# Designing a nanobody against Centromere protein M

The target is Centromere protein M: MALLRPLDKLPTLDVATVLLLGTEETLLQQLGAAIIEECEGTAKIQVHMASSLPLPSDRECFRPRIDLIVFVLSLHSKYSLKTVELSLPHVDASFFLGKVCFLVTGGEMLP

The starting nanobody, with both chains numbered sequentially: DVQLVESGGGLVQPGGSLRLSCAYSGSISDDDLMDWYRQAPGKERELVAGIVKGEDPDADSTNYADSVKGRFTISRDSAKNTVYLQMNSLKPEDTAVYYCNAIVGVGGRTYNYWGQGTQVTVSS

The two are predicted to dock like this:
Amino acid sequence: MALLRPLDKLPTLDVATVLLLGTEETLLQQLGAAIIEECEGTAKIQVHMASSLPLPSDRECFRPRIDLIVFVLSLHSKYSLKTVELSLPHVDASFFLGKVCFLVTGGEMLP
Amino acid sequence: DVQLVESGGGLVQPGGSLRLSCAYSGSISDDDLMDWYRQAPGKERELVAGIVKGEDPDADSTNYADSVKGRFTISRDSAKNTVYLQMNSLKPEDTAVYYCNAIVGVGGRTYNYWGQGTQVTVSS
């Protein structure tokens, strides 16, 4: 059973690791770059990217501890929503105490 | 439980077309996912296209890698238990082994099923 748990490995010294999960690969790359740039000078950030959970077993063996999960989903995509639905059972409940964030796209700011 | 068999691969010139088929058996719910992946030599397996199995292939129920948008189309025929990948305007960089994948949620767990793969080669 592949269940992602917080604090399941020793931390990487001075680095926080963010896992971005989503189906829009260019958006994930842009978001990851923006996170690193925004935190430059205040924190060191590693970004790992995947489309869904569970991670492939070889990645699971070698990955660092995950400090934050960001689900990137589109409200206009049943495929995106289903990918998140199928991934959530693989996130340990303790992550939901402040270590999971949902970034929702496809909403418009209207007056 | 779930078995997937790909077919339709081949050798084609740049600009050509191929249609891949994935015949499936076993229990896959209409709200589960069926995807096409590909793997070129020396590269990691990458998502090409996906569909929510029971849905018509519209923008809401499908996903495409940026590199194939507008050229590849995923579709399904539920009566034949088959998912298709229509590949048009093929380029040498599309050369890879193409795999069918079913992503099935059961009892709070997610299972991935893979076919054996079919080779697509685009060469002049």

All structures here are modeled, so every effect on binding is a prediction rather than a measurement.

## The CDRs along the target's K78–H90 stretch

What does L33Y+V52A do? Binder L33 packs against target Y79, K82 and L86, and binder V52 against target K78 and Y79.

Prediction: This mutant is expected to reduce affinity sharply. No reliable binding pose emerges. Tyrosine may crowd the site, or alanine may leave a gap.

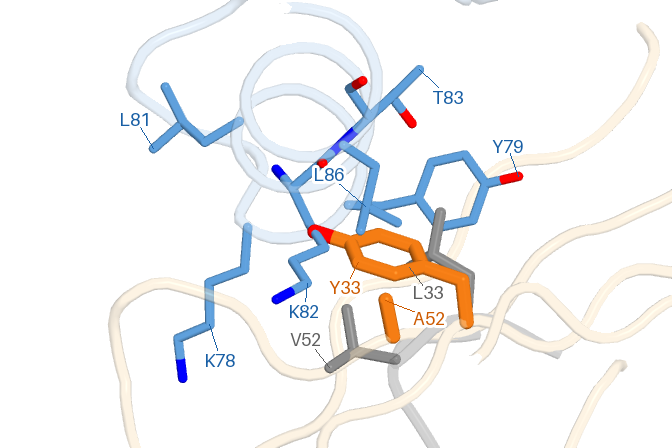
L33Y+V52A laid onto the parent pose near target K78, Y79, K82 and L86, with old side chains gray, new ones orange and target residues blue. The close-ups each come from a single predicted structure, whose polar contacts are dashed; the description keeps to bonds found in a majority of the models.

How about D31E+D35P? Binder D31 forms a salt bridge and backbone hydrogen bond with target K82, while binder D35 hydrogen-bonds to target Y79.

Prediction: The pair is predicted to be harmful. E31 keeps the salt bridge but loses the backbone bond, and proline cannot hydrogen-bond to Y79. Either loss could explain it.

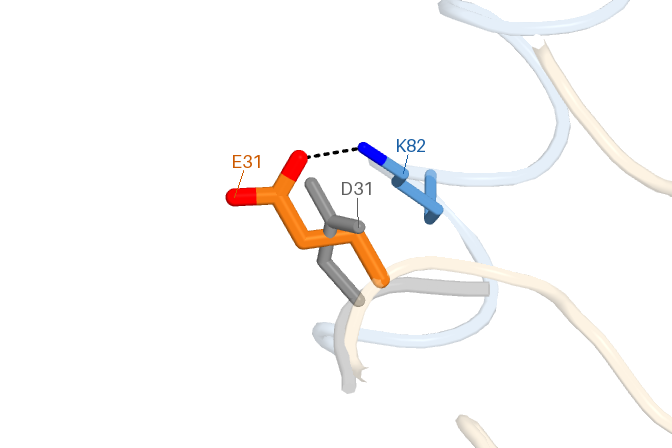
D31E beside target K82.

What follows from L33I+I103Q+R109E? Besides L33's packing, binder I103 rests on target L86 and binder R109 on target M1.

Prediction: Affinity is expected to rise, and this mutant becomes the parent sequence. I33 adds target T83 to leucine's contacts, while Q103 and E109 contribute little contact. Binder K53 and S61 gain hydrogen bonds to target K78 as binder D60 loses its backbone bonds. Isoleucine's branching may fit the helix better, though no replacement is isolated.

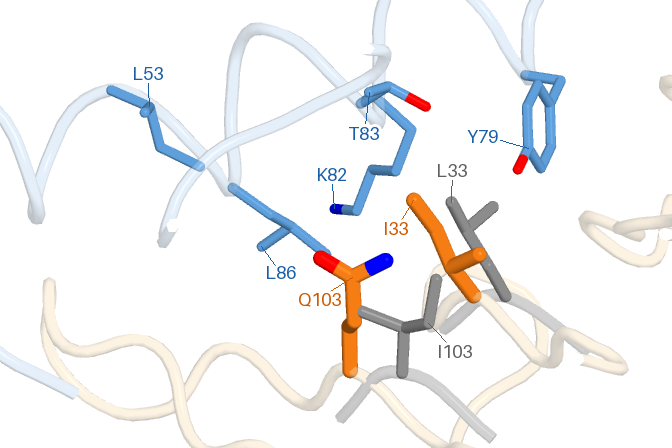
L33I+I103Q with target L53, Y79, K82, T83 and L86.

And G50K+K53Y+T110D? Binder G50 grazes target Y79, K53's backbone bonds to target K78, and binder T110 packs on target L86 and bonds to its backbone.

Prediction: These replacements are predicted to be very harmful, leaving no dependable pose. Lysine may not fit glycine's space, and aspartate puts charge beside a greasy leucine.

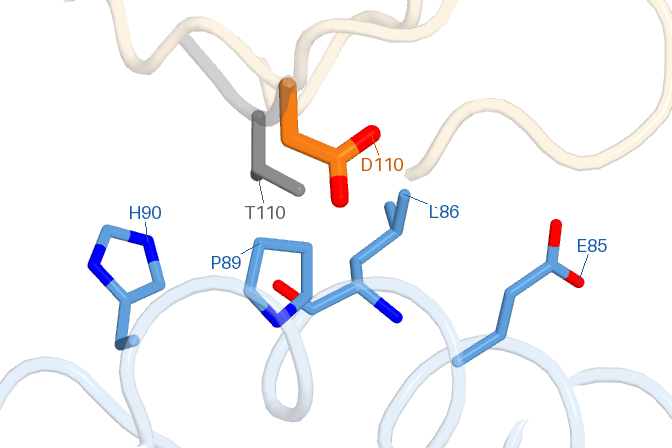
T110D laid onto the parent pose near target E85, L86, P89 and H90.

What about D56T+T110A? Binder D56 has no lasting target contact, and T110 still holds target L86.

Prediction: This mutant is expected to enhance affinity and becomes the parent sequence. T56 stays out of contact. A110 gives up the hydrogen bond but packs on target L86 and P89, suggesting that a small nonpolar group suits this patch.

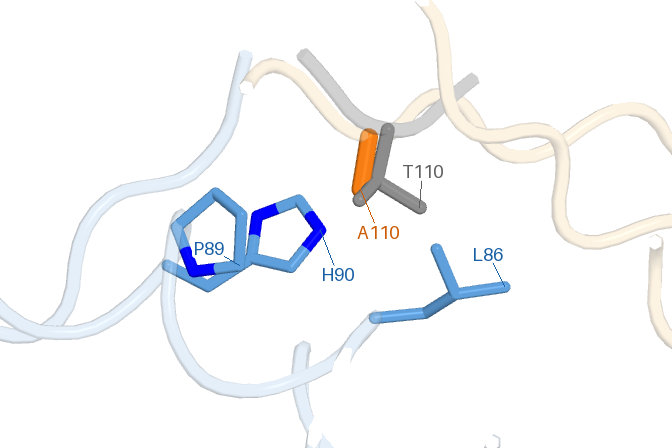
T110A with target L86, P89 and H90.

## Binder position 33 and the surrounding loops

What happens with I33N+Q103V+E109M? Binder I33 lies against target Y79, K82, T83 and L86. Binder Q103 skims target S52, L53 and L86, and E109 skims target P89.

Prediction: A large drop in affinity is expected. The model finds no convincing pose, plausibly because polar asparagine displaces a central hydrophobic contact.

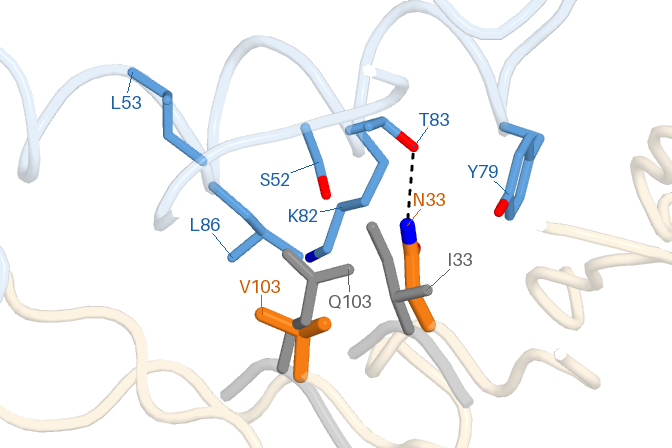
I33N+Q103V near target S52, L53, Y79, K82, T83 and L86.

How does I33V+G50I+G105H fare? I33 packs as before, while binder G50 and G105 lightly touch target Y79 and L86, respectively.

Prediction: The combination is predicted to be severely harmful, with an uncertain pose. Valine shortens the packing side chain, and both glycine sites gain bulk they may not accommodate.

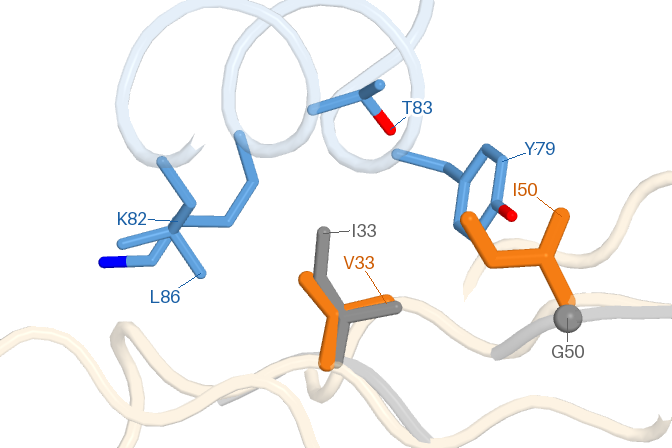
I33V+G50I laid onto the parent pose near target Y79, K82, T83 and L86.

And I33V+G50Q+N112R? Alongside I33 and G50, this changes binder N112, which brushes target P54 and H90.

Prediction: Affinity is expected to fall steeply, again without a settled pose. Both I33V mutants also replace G50, so valine's own effect remains unknown.

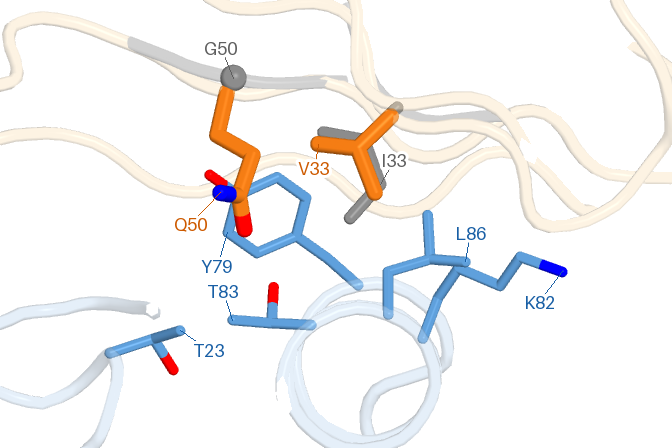
I33V+G50Q laid onto the parent pose near target T23, Y79, K82, T83 and L86.

What comes of I51V+G105A+G108F? These binder residues make only glancing contact with target Y79, L86 and P89, respectively.

Prediction: The mutant is predicted to be harmless but no better, so the parent sequence stays. All the contacts remain faint, even phenylalanine's, suggesting that these positions lie at the margins.

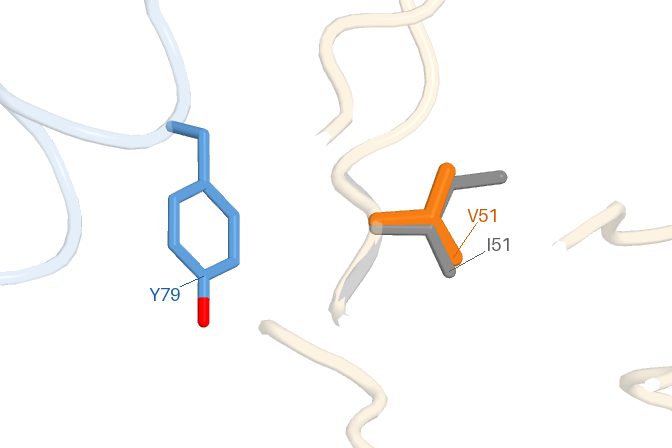
I51V beside target Y79.

What of I33S+E109D+N112H? I33 spans target Y79 through L86, while E109 grazes target P89 and N112 target P54 and H90.

Prediction: This set is expected to reduce affinity greatly. D109 now packs on target M1 and H112 on target P54, but S33 hardly reaches Y79 and L86. The peripheral gains apparently cannot repay the lost central packing.

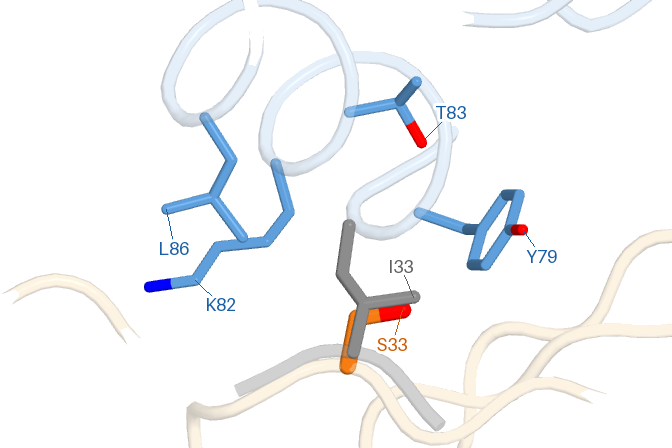
I33S with target Y79, K82, T83 and L86.

## Around target Y79

What does D30S+V52L+K53F bring? Binder D30 makes no stable contact, V52 packs on target K78, Y79 and K82, and K53's backbone bonds to target K78.

Prediction: The mutant is predicted to be helpful and becomes the parent sequence. L52 keeps valine's partners, perhaps filling the space better, while S30 and F53 have no steady ones. Binder Y37 and L47 engage target S51, and A110's backbone bonds to target H90. Binder D31 loses its bonds to target K78 and K82, which suggests they are dispensable.

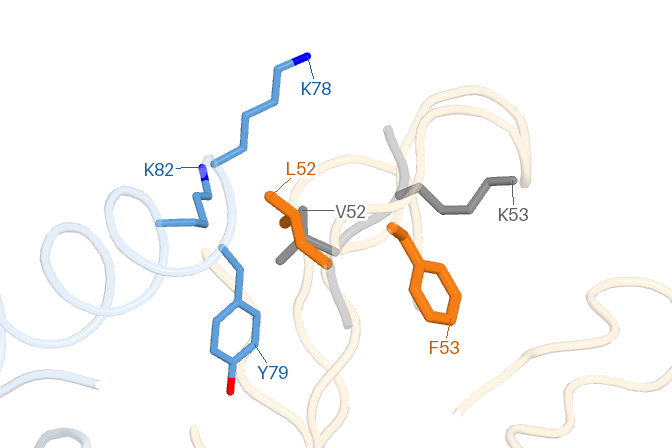
V52L+K53F with target K78, Y79 and K82.

How about D35S+L52M+N112S? D35 hydrogen-bonds to target Y79, L52 packs beside it, and N112 now rests on target P54.

Prediction: Affinity is expected to suffer badly. M52 and S112 keep their partners, but S35 scarcely reaches Y79, and binder S61 loses its bond to Y79's backbone. A weaker hold on this tyrosine is the likely cause.

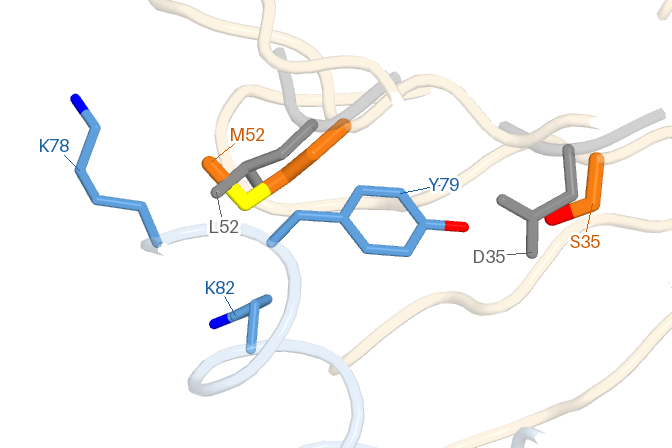
D35S+L52M with target K78, Y79 and K82.

And D35L+N112Q, replacing the same partners of target Y79 and P54?

Prediction: This pair is predicted to be harmful. Q112 still packs on P54, but leucine cannot hydrogen-bond to Y79. S61's bond and the target S51 contacts also vanish, apparently outweighing new framework contacts with target P56 and D58.

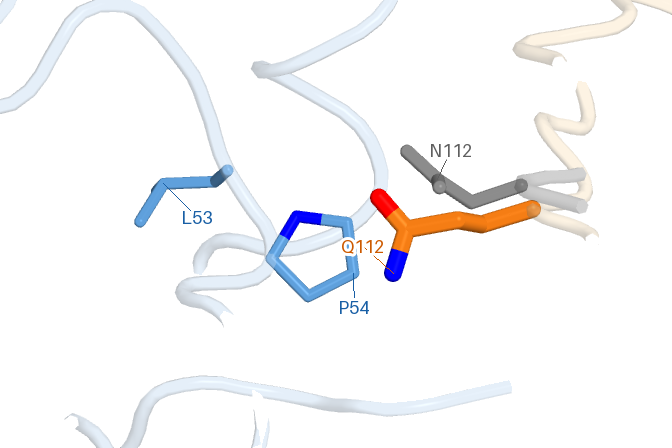
N112Q with target L53 and P54.

What results from D35E+G50R+L52T? All these binder residues border target Y79, through a hydrogen bond, a light touch and packing, respectively.

Prediction: A major loss of affinity is expected, and no pose is trustworthy. Glutamate keeps the charge but may overreach, arginine may crowd the site, and threonine offers less hydrophobic surface.

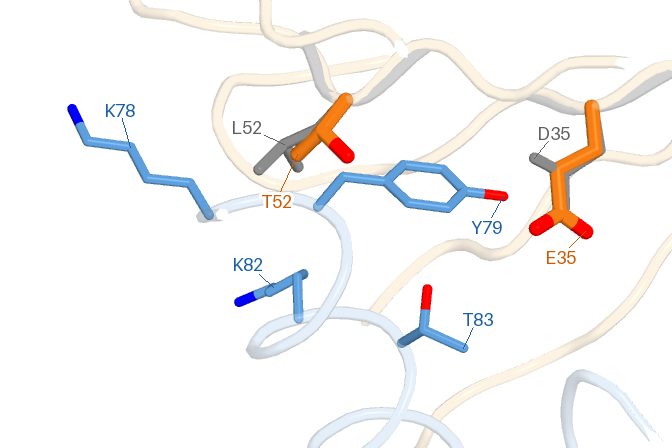
D35E+L52T laid onto the parent pose near target K78, Y79, K82 and T83.

## From target Y79 to the L86–H90 patch

What about D31V+D35R+A110L? D31 now only skims target K82 and L86, D35 bonds to target Y79, and A110 sits against target L86, P89 and H90.

Prediction: The mutant is predicted to be highly harmful and has no reliable pose. Arginine reverses position 35's charge, and leucine may be too large for alanine's niche.

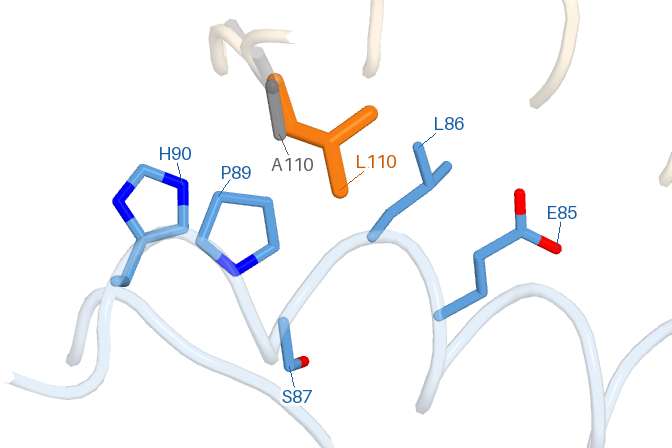
A110L laid onto the parent pose near target E85, L86, P89 and H90.

How does D31N+G50F+G105K turn out? D31 brushes target K82 and L86, G50 target Y79, and G105 target L86.

Prediction: It is expected to reduce affinity drastically, leaving the pose unresolved. This pattern across chemically varied G50 replacements suggests a lack of room, although other changes always accompany them.

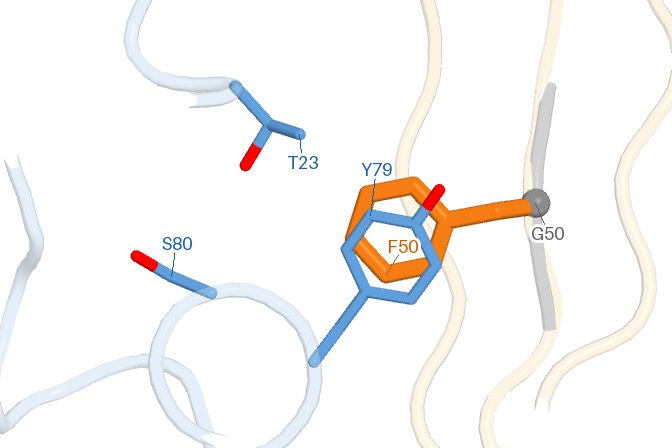
G50F laid onto the parent pose near target T23, Y79 and S80.

What happens with D31Q+G105Y, where both old residues lie at the fringe of target L86?

Prediction: Lower affinity is expected. Q31 only grazes target K82. Y105 does pack on L86, but A110's backbone bond to target H90 disappears, so the ring may nudge CDR3 out of place.

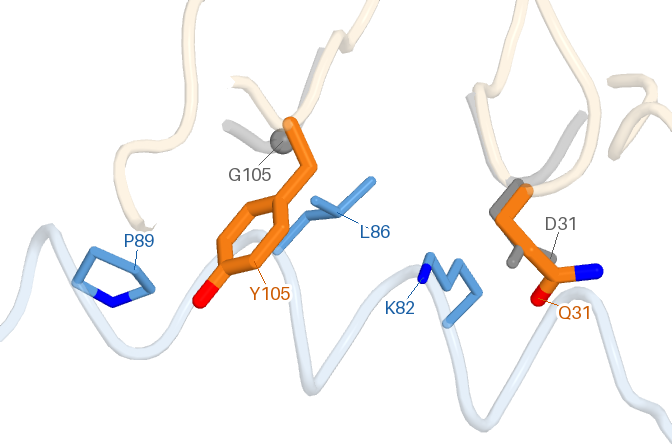
D31Q+G105Y with target K82, L86 and P89.

And D35N+G50E+E109D? D35 and G50 face target Y79, while E109 lightly touches target M1 and P89.

Prediction: These replacements are predicted to be strongly harmful. With no credible pose the cause is unclear, but crowding at position 50 is again a candidate.

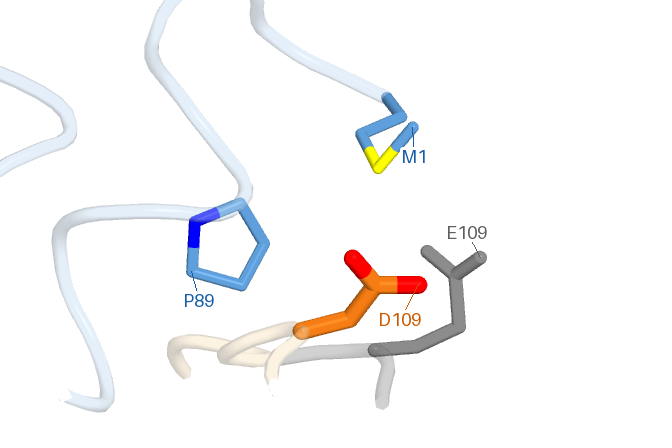
E109D laid onto the parent pose near target M1 and P89.

What does D35N+A110R do? D35 bonds to target Y79, and A110 packs on target L86 and P89 while bonding to target H90.

Prediction: Affinity is expected to drop sharply. N35 keeps the hydrogen bond, but R110 brings positive charge near target K82 and retains only the L86 contact. I33 loses target T83 and L86, despite D31 regaining its K82 salt bridge. Arginine probably shifts the binder, though the lost charge at 35 may also matter.

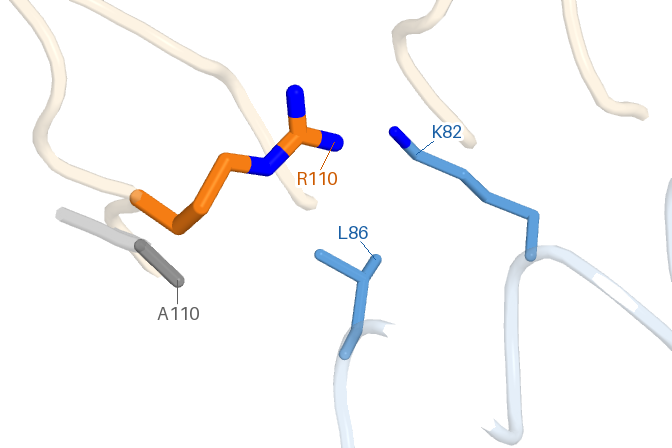
A110R near target K82 and L86, with the parent binder laid onto the new pose.

## The whole interface

The best design carries D30S+L33I+V52L+K53F+D56T+I103Q+R109E+T110A. It has a confidently modeled interface and is predicted to bind far better than the start.

Its sequence: DVQLVESGGGLVQPGGSLRLSCAYSGSISSDDIMDWYRQAPGKERELVAGILFGETPDADSTNYADSVKGRFTISRDSAKNTVYLQMNSLKPEDTAVYYCNAQVGVGGEAYNYWGQGTQVTVSS

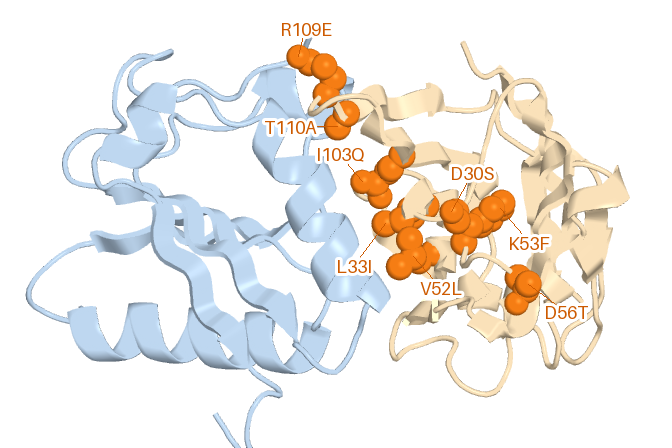
The final complex, with the target pale blue, the binder pale orange and side chains that differ from the start as orange spheres.

The predictions favor a binder built around target Y79 and L86. Medium-sized aliphatic side chains, I33 and L52, cover Y79 and its helical neighbors. D35 hydrogen-bonds to Y79, supported by binder S61 and N63, and little A110 fits against target L86 and P89. Around this core, binder Y37 and L47 meet target S51, N112 meets target P54, E44 pairs with target R59, and D66 bonds to target T26.

The predictions also favor keeping G50 and D35, and avoiding polar or aromatic residues at 33, short ones at 52, and bulky or charged ones at 110. Because every mutant combines replacements, these preferences remain inferences.